# Shaping a nanobody for an acidic, aromatic site

The site on this target, an NAD-dependent DNA ligase adenylation domain-containing protein, mixes acidic side chains with aromatic rings. Covering a ring is generally favorable, but burying a carboxylate is costly unless something replaces its water. How can a nanobody's binding loops, the CDRs, satisfy both?

Target sequence: MAANLSRPETDAVAELINRRRRQVLVHSILYYDMDSPLVTDAVFDQWARQLAQLQADHPVISGKVAYRWREFADFDGSTGYHLPLHDPHARSTALGLLQYARRARPQT

Starting nanobody: QVQLQESGGGLVQAGGSLRLSCAASGNSIRRYAVGWYRQAPGKEREFVAGILRLSTNYADSVKGRFTISRDNAKNTVYLQMNSLKPEDTAVYYCAARKPGDTETYWGQGTQVTVSS

Computed backbone of the complex, before any changes:
Amino acid sequence: MAANLSRPETDAVAELINRRRRQVLVHSILYYDMDSPLVTDAVFDQWARQLAQLQADHPVISGKVAYRWREFADFDGSTGYHLPLHDPHARSTALGLLQYARRARPQT
Amino acid sequence: QVQLQESGGGLVQAGGSLRLSCAASGNSIRRYAVGWYRQAPGKEREFVAGILRLSTNYADSVKGRFTISRDNAKNTVYLQMNSLKPEDTAVYYCAARKPGDTETYWGQGTQVTVSS
């Protein structure tokens, strides 16, 4: 028996799942490929666990969120080891974030 | 392209403790899934413990006795081995593999001998 969410509530859950998938992927790229994490391990872990919980709590909504649905279907909320780290759009986003952070905090 | 050097092995009495170190050079160890493996004479190499970011895992035979940890400032991964048993006698290797890559980098190994 599925819970009946209103359309605004369904949209909010879908938007949050979409945002967390993008964050987890982009920040995994920053960590593993660029050796330049922009958030603490605790913040990343919180995002990853929240995403896994959101997907478990809302499987129908999660299945309709298009962003990397296959790669996140079995996401367990841990390290991002198996995520698609070669995604060119996600890598471009990661680079942009890093370049922005470097202008605010120049490397000495 | 990371080079790994194990150290900290030696002879220890059963019930004792030993800490192994895996010092990395050429790249930041935090980027890698790092594991400890061991091989006793005449046996196959077996997984002991692994670490990636905040995630750790252990072989059942060492749970509660061994602890893996990482110090990013020292670019080093550790294996704290407590309550050692003669069955823990082996050459211990560290290995590292970066997510998304296929190559695994191995250290030379360090001997651990646990006497009764």

Numbering is sequential along each chain and follows no antibody scheme. Structures and outcomes are computed rather than measured, with binding changes reflecting how a structure prediction model scores each interface. Every round makes its substitutions in the running best, initially the starting nanobody.

## Round 1

Problem: What follows from S to T at position 28 and R to Y at position 31 in CDR1, with L to H at position 54 in CDR2?

Solution: Predicted affinity falls sharply. Originally, binder S28 hydrogen-bonds to target D35, binder R31 to the backbone of target Y32 and D33, and binder L54 rests against target D41 and D45. The variant cannot be placed reliably, and no single substitution can be blamed.

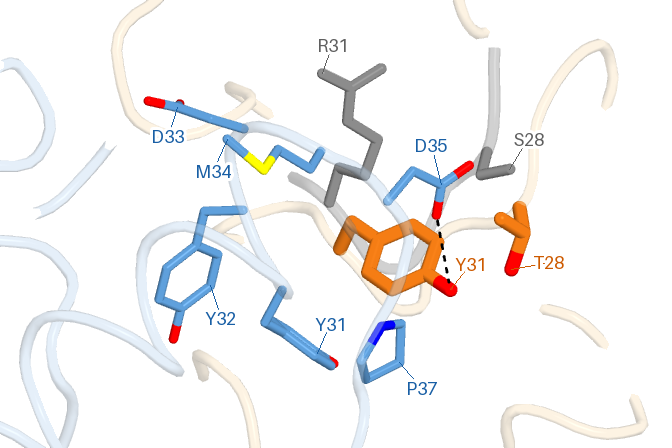
Binder R to Y at position 31 and S to T at position 28, old side chains gray and new orange, with target Y32, D33 and D35 in blue. Here and below, any dashes link polar atoms that lie close in one sampled model; only those that persist from model to model count as bonds in the text.

## Round 2

Problem: How does R to E at position 97, in CDR3, fare?

Solution: It brings a large predicted loss. Binder R97 only grazes target Y81, so contacts do not explain why the variant lacks a dependable placement. Reversing a charge near an acidic surface may be responsible.

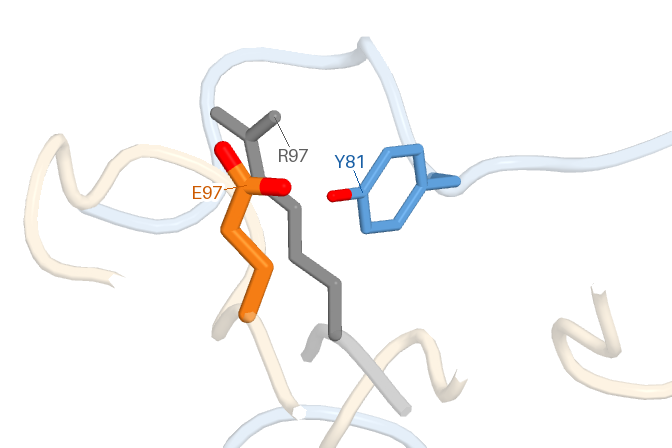
Binder R to E at position 97, with target Y81.

## Round 3

Problem: What does L to Y at position 54 do?

Solution: Predicted affinity is about level, so leucine stays. Tyrosine keeps the contacts with target D41 and D45, reaches target F44 and T79, and hydrogen-bonds to the backbone of target S78. Meanwhile, binder R53 trades target Y32 for T79. Added contacts need not improve a design.

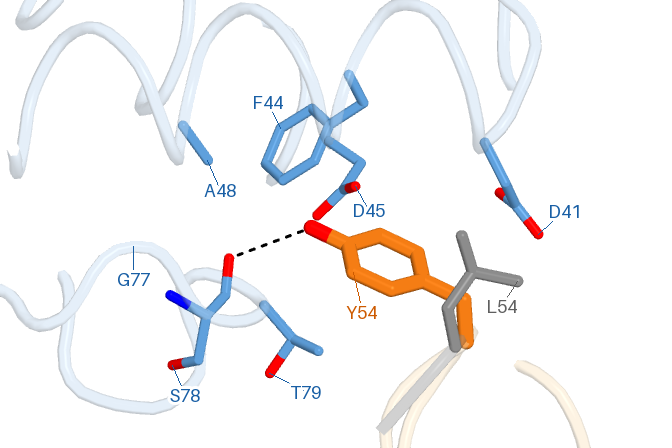
Binder L to Y at position 54, with target D41, F44, D45, S78 and T79.

## Round 4

Problem: What comes of A to R at position 33, in CDR1?

Solution: Predicted affinity rises, making this the running best. Both side chains touch target Y81. Elsewhere, binder R53 gains target T79 and binder P99 gains target L85, while binder K98 loses its salt bridge to target D33. The longer, positive side chain may help seat the loops on this acidic site.

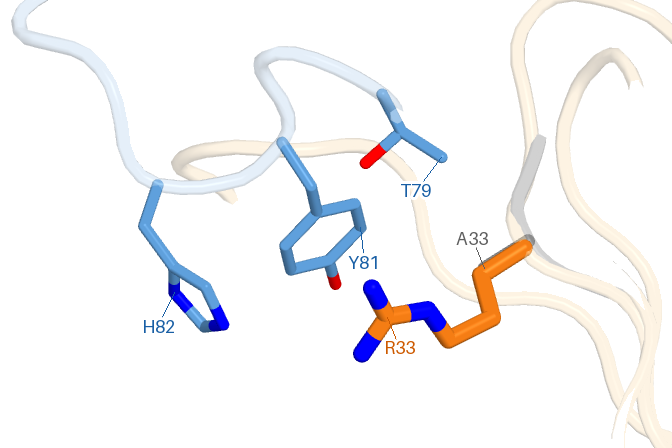
Binder A to R at position 33, with target T79, Y81 and H82.

## Round 5

Problem: What is the effect of P to M at position 99, in CDR3?

Solution: It is predicted to diminish binding greatly. Proline nestles against target Y32, Y81 and L85, whereas methionine leaves the binding mode uncertain. Proline's compact ring probably both fits this hydrophobic patch and restrains the loop.

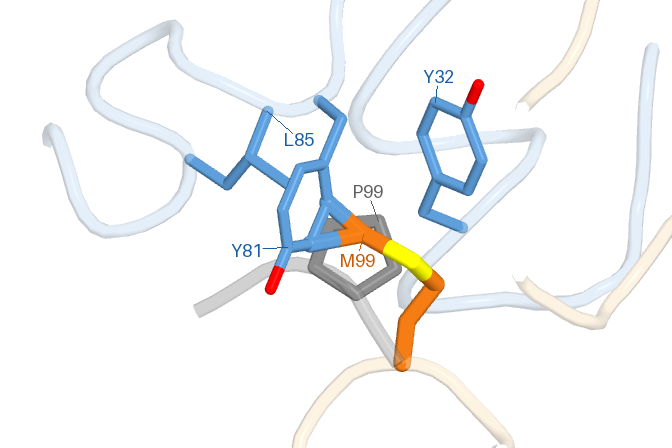
Binder P to M at position 99, with target Y32, Y81 and L85.

## Round 6

Problem: How does D to E at position 101, in CDR3, compare?

Solution: Predicted affinity hardly moves, and aspartate stays. Neither residue contacts the target consistently, and the charge is conserved.

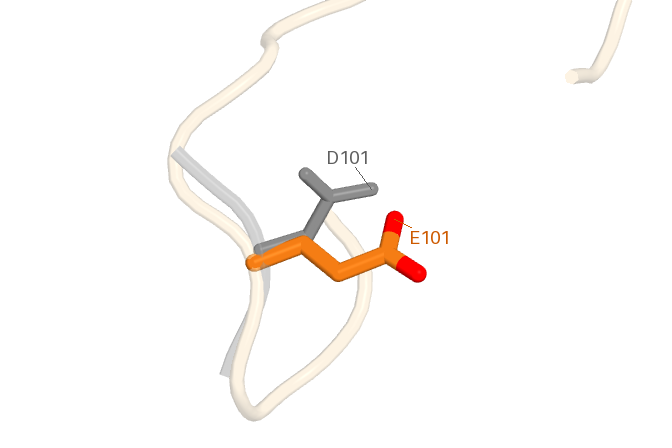
Binder D to E at position 101, with no target residue near enough to draw.

## Round 7

Problem: What happens with R to N at position 31, R to F at position 53 and P to I at position 99?

Solution: The variant is far inferior by the score. It replaces binder R31, which bonds to the target backbone, binder R53, which pairs with target D41 beside target Y31, Y32 and F44, and the CDR3 proline. No trustworthy complex emerges, and the effects cannot be separated.

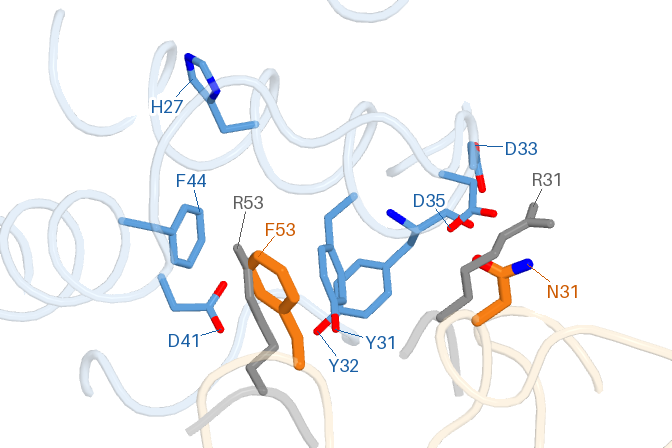
Binder R to F at position 53 and R to N at position 31, with target Y31, Y32, D33, D41 and F44.

## Round 8

Problem: What about R to I at position 30, R to A at position 31 and R to F at position 97?

Solution: Predicted affinity is much lower. Binder R30, in CDR1, normally lies against target Y31 and P37 and holds target D35 by both carboxylate and backbone. The variant's contacts are uncertain. Stripping away three positive charges plausibly weakens attraction to the site.

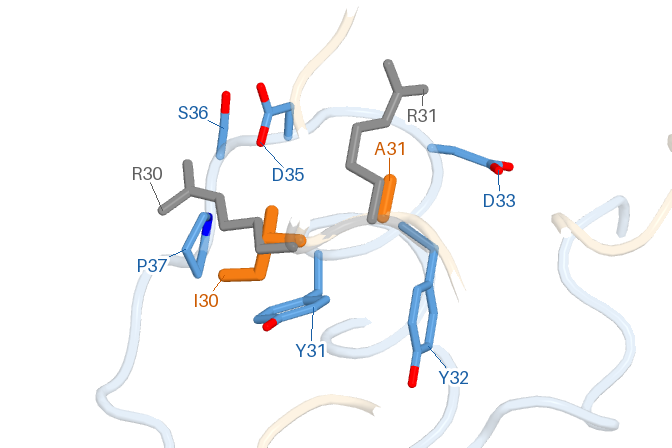
Binder R to I at position 30 and R to A at position 31, overlaid on the earlier pose, with target Y31, D33, D35 and P37.

## Round 9

Problem: What follows from L to E at position 52, L to Y at position 54 and S to R at position 55, all in CDR2?

Solution: Together they are predicted to boost binding, and all enter the running best. Binder E52 gives up leucine's contact with target Y32 but hydrogen-bonds to target T79. Binder Y54 reaches target F44 and T79 and hydrogen-bonds to target D45. Where serine merely brushed target T79, binder R55 forms a salt bridge with target D45 and bonds to the backbone of target G77.

Hydrogen bonds also appear from binder framework R70 to target Y31, and from the backbones of binder R97 and K98 to target Y81. Better polar pairing may explain the result, though no substitution earns individual credit.

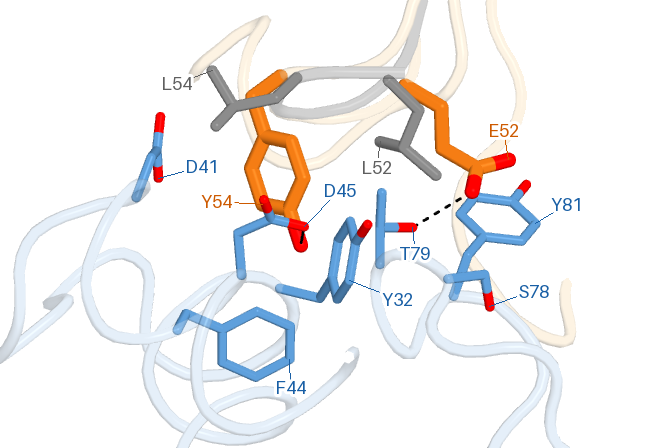
Binder L to Y at position 54 and L to E at position 52, with target F44, D45, T79 and Y81.

## Round 10

Problem: How do R to G at position 30, Y to F at position 54 and R to S at position 55 fare?

Solution: Predicted affinity falls steeply. The substitutions remove the groups that form salt bridges with target D35 and D45, along with the hydroxyl bonded to the latter. The complex becomes uncertain, perhaps because those carboxylates lose their partners together.

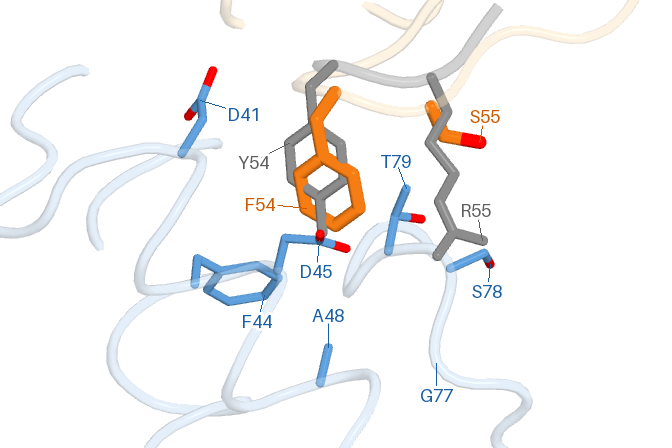
Binder Y to F at position 54 and R to S at position 55, with target F44, D45, G77 and T79.

## Round 11

Problem: What does R to E at position 53 do?

Solution: The predicted loss is large. Binder R53 lies along target Y31, F44 and T79 and forms a salt bridge with target D41. Glutamate yields no reliable arrangement, probably because it offers like charge to that aspartate and less surface to the rings.

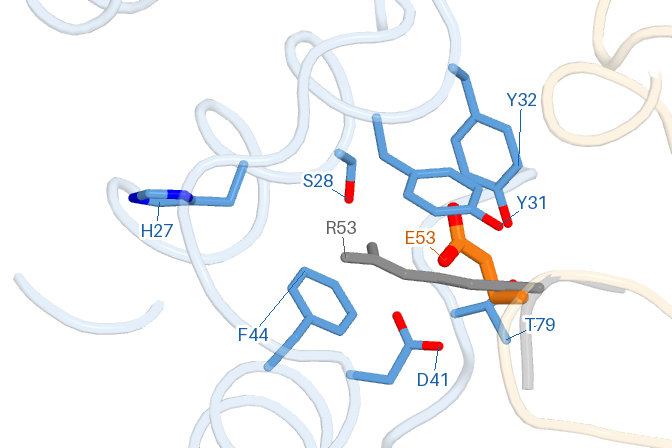
Binder R to E at position 53, overlaid on the earlier pose, with target Y31, D41, F44 and T79.

## Round 12

Problem: What comes of S to F at position 28?

Solution: Predicted affinity is far lower. Binder S28 hydrogen-bonds to target D35, while phenylalanine only presses against it. This likely illustrates the cost of covering a carboxylate with a bulky group that offers no hydrogen bond.

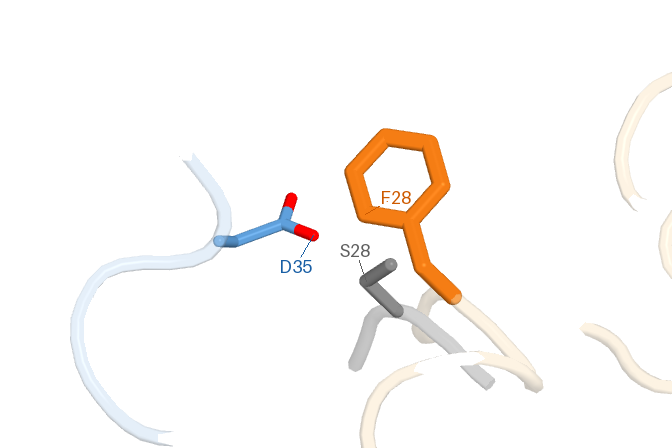
Binder S to F at position 28, with target D35.

## Round 13

Problem: How does Y to I at position 54 compare?

Solution: It is inferior by the score. Isoleucine still touches target D41 and D45, but loses the hydrogen bond and the contacts with target F44 and T79. Binder R55 also comes near the like-charged target R49. Since tyrosine and leucine tie in round 3, tyrosine's advantage may depend on its new neighbors, or isoleucine's branching may fit poorly.

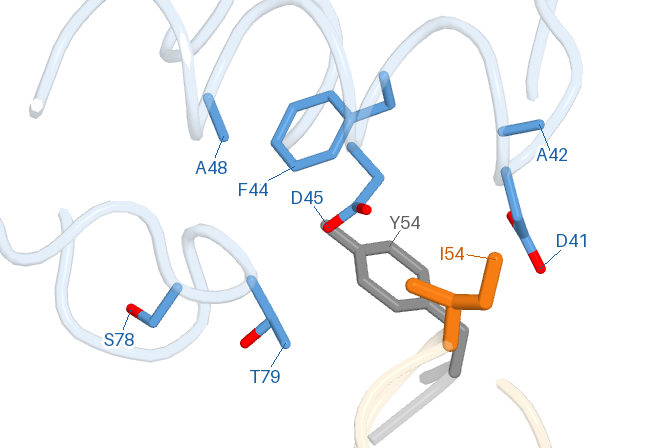
Binder Y to I at position 54, with target D41, F44, D45 and T79.

## Round 14

Problem: What is the effect of R to K at position 33?

Solution: Predicted affinity is essentially unchanged, and arginine stays. In the running best, binder R33 now hydrogen-bonds to target H82 as well as touching target Y81. Lysine keeps only the latter contact, suggesting that the hydrogen bond is dispensable.

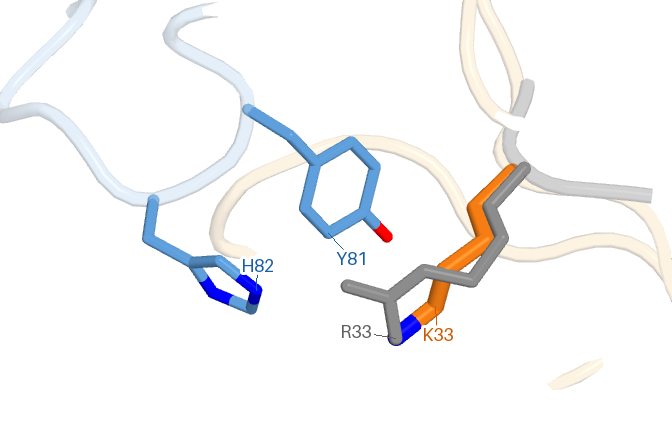
Binder R to K at position 33, with target Y81 and H82.

## Round 15

Problem: What happens with R to Y at position 33?

Solution: Predicted affinity falls. Like lysine, tyrosine touches target Y81 without bonding to target H82, so these contacts do not explain the difference. Taken with alanine, the results suggest a preference for a long, flexible, positive side chain.

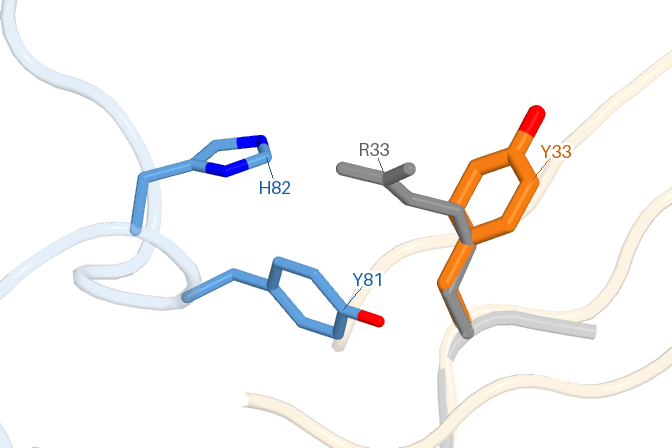
Binder R to Y at position 33, with target Y81 and H82.

## Round 16

Problem: What about R to V at position 30, R to N at position 33 and P to L at position 99?

Solution: The combination is predicted to diminish binding severely. It removes a salt bridge to target D35 and alters side chains that meet target Y81, leaving no well-defined complex. Any of the substitutions could contribute.

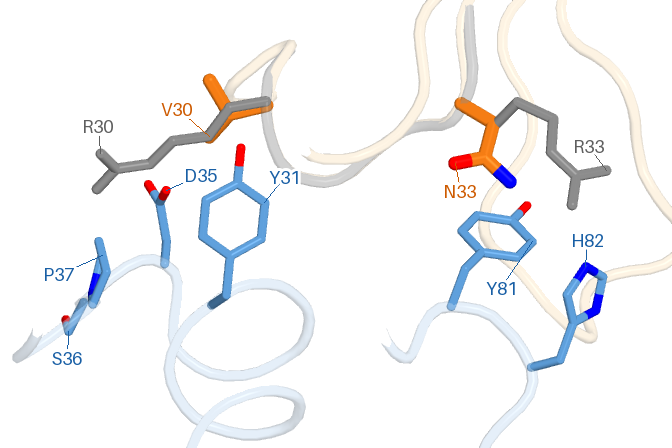
Binder R to V at position 30 and R to N at position 33, overlaid on the earlier pose, with target D35, P37, Y81 and H82.

## What this target wants

The best design overall comes from round 9 and is far superior to the start by the score, with a confidently modelled interface. It carries A to R at position 33, L to E at position 52, L to Y at position 54 and S to R at position 55.

Final nanobody: QVQLQESGGGLVQAGGSLRLSCAASGNSIRRYRVGWYRQAPGKEREFVAGIERYRTNYADSVKGRFTISRDNAKNTVYLQMNSLKPEDTAVYYCAARKPGDTETYWGQGTQVTVSS

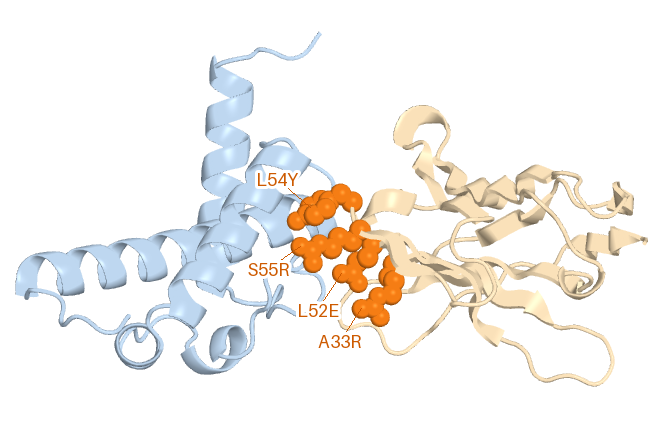
The final complex, target pale blue and binder pale orange, with side chains that differ from the start as orange spheres.

The predictions favor positive charges and hydrogen-bond donors facing the target's carboxylates. In the binder, that means a small hydroxyl at position 28 and arginine at 30 for target D35, arginine at 53 for target D41, and tyrosine at 54 with arginine at 55 for target D45. Binder R31 bonds to the target backbone, and binder E52 to target T79. Support for positions 30, 31, 52 and 55 comes only from contacts and combined substitutions.

Around target Y81, the predictions favor proline at binder position 99 and arginine or lysine at 33. They disfavor glutamate at binder positions 53 and 97, phenylalanine at 28, tyrosine at 33, isoleucine at 54 and methionine at 99.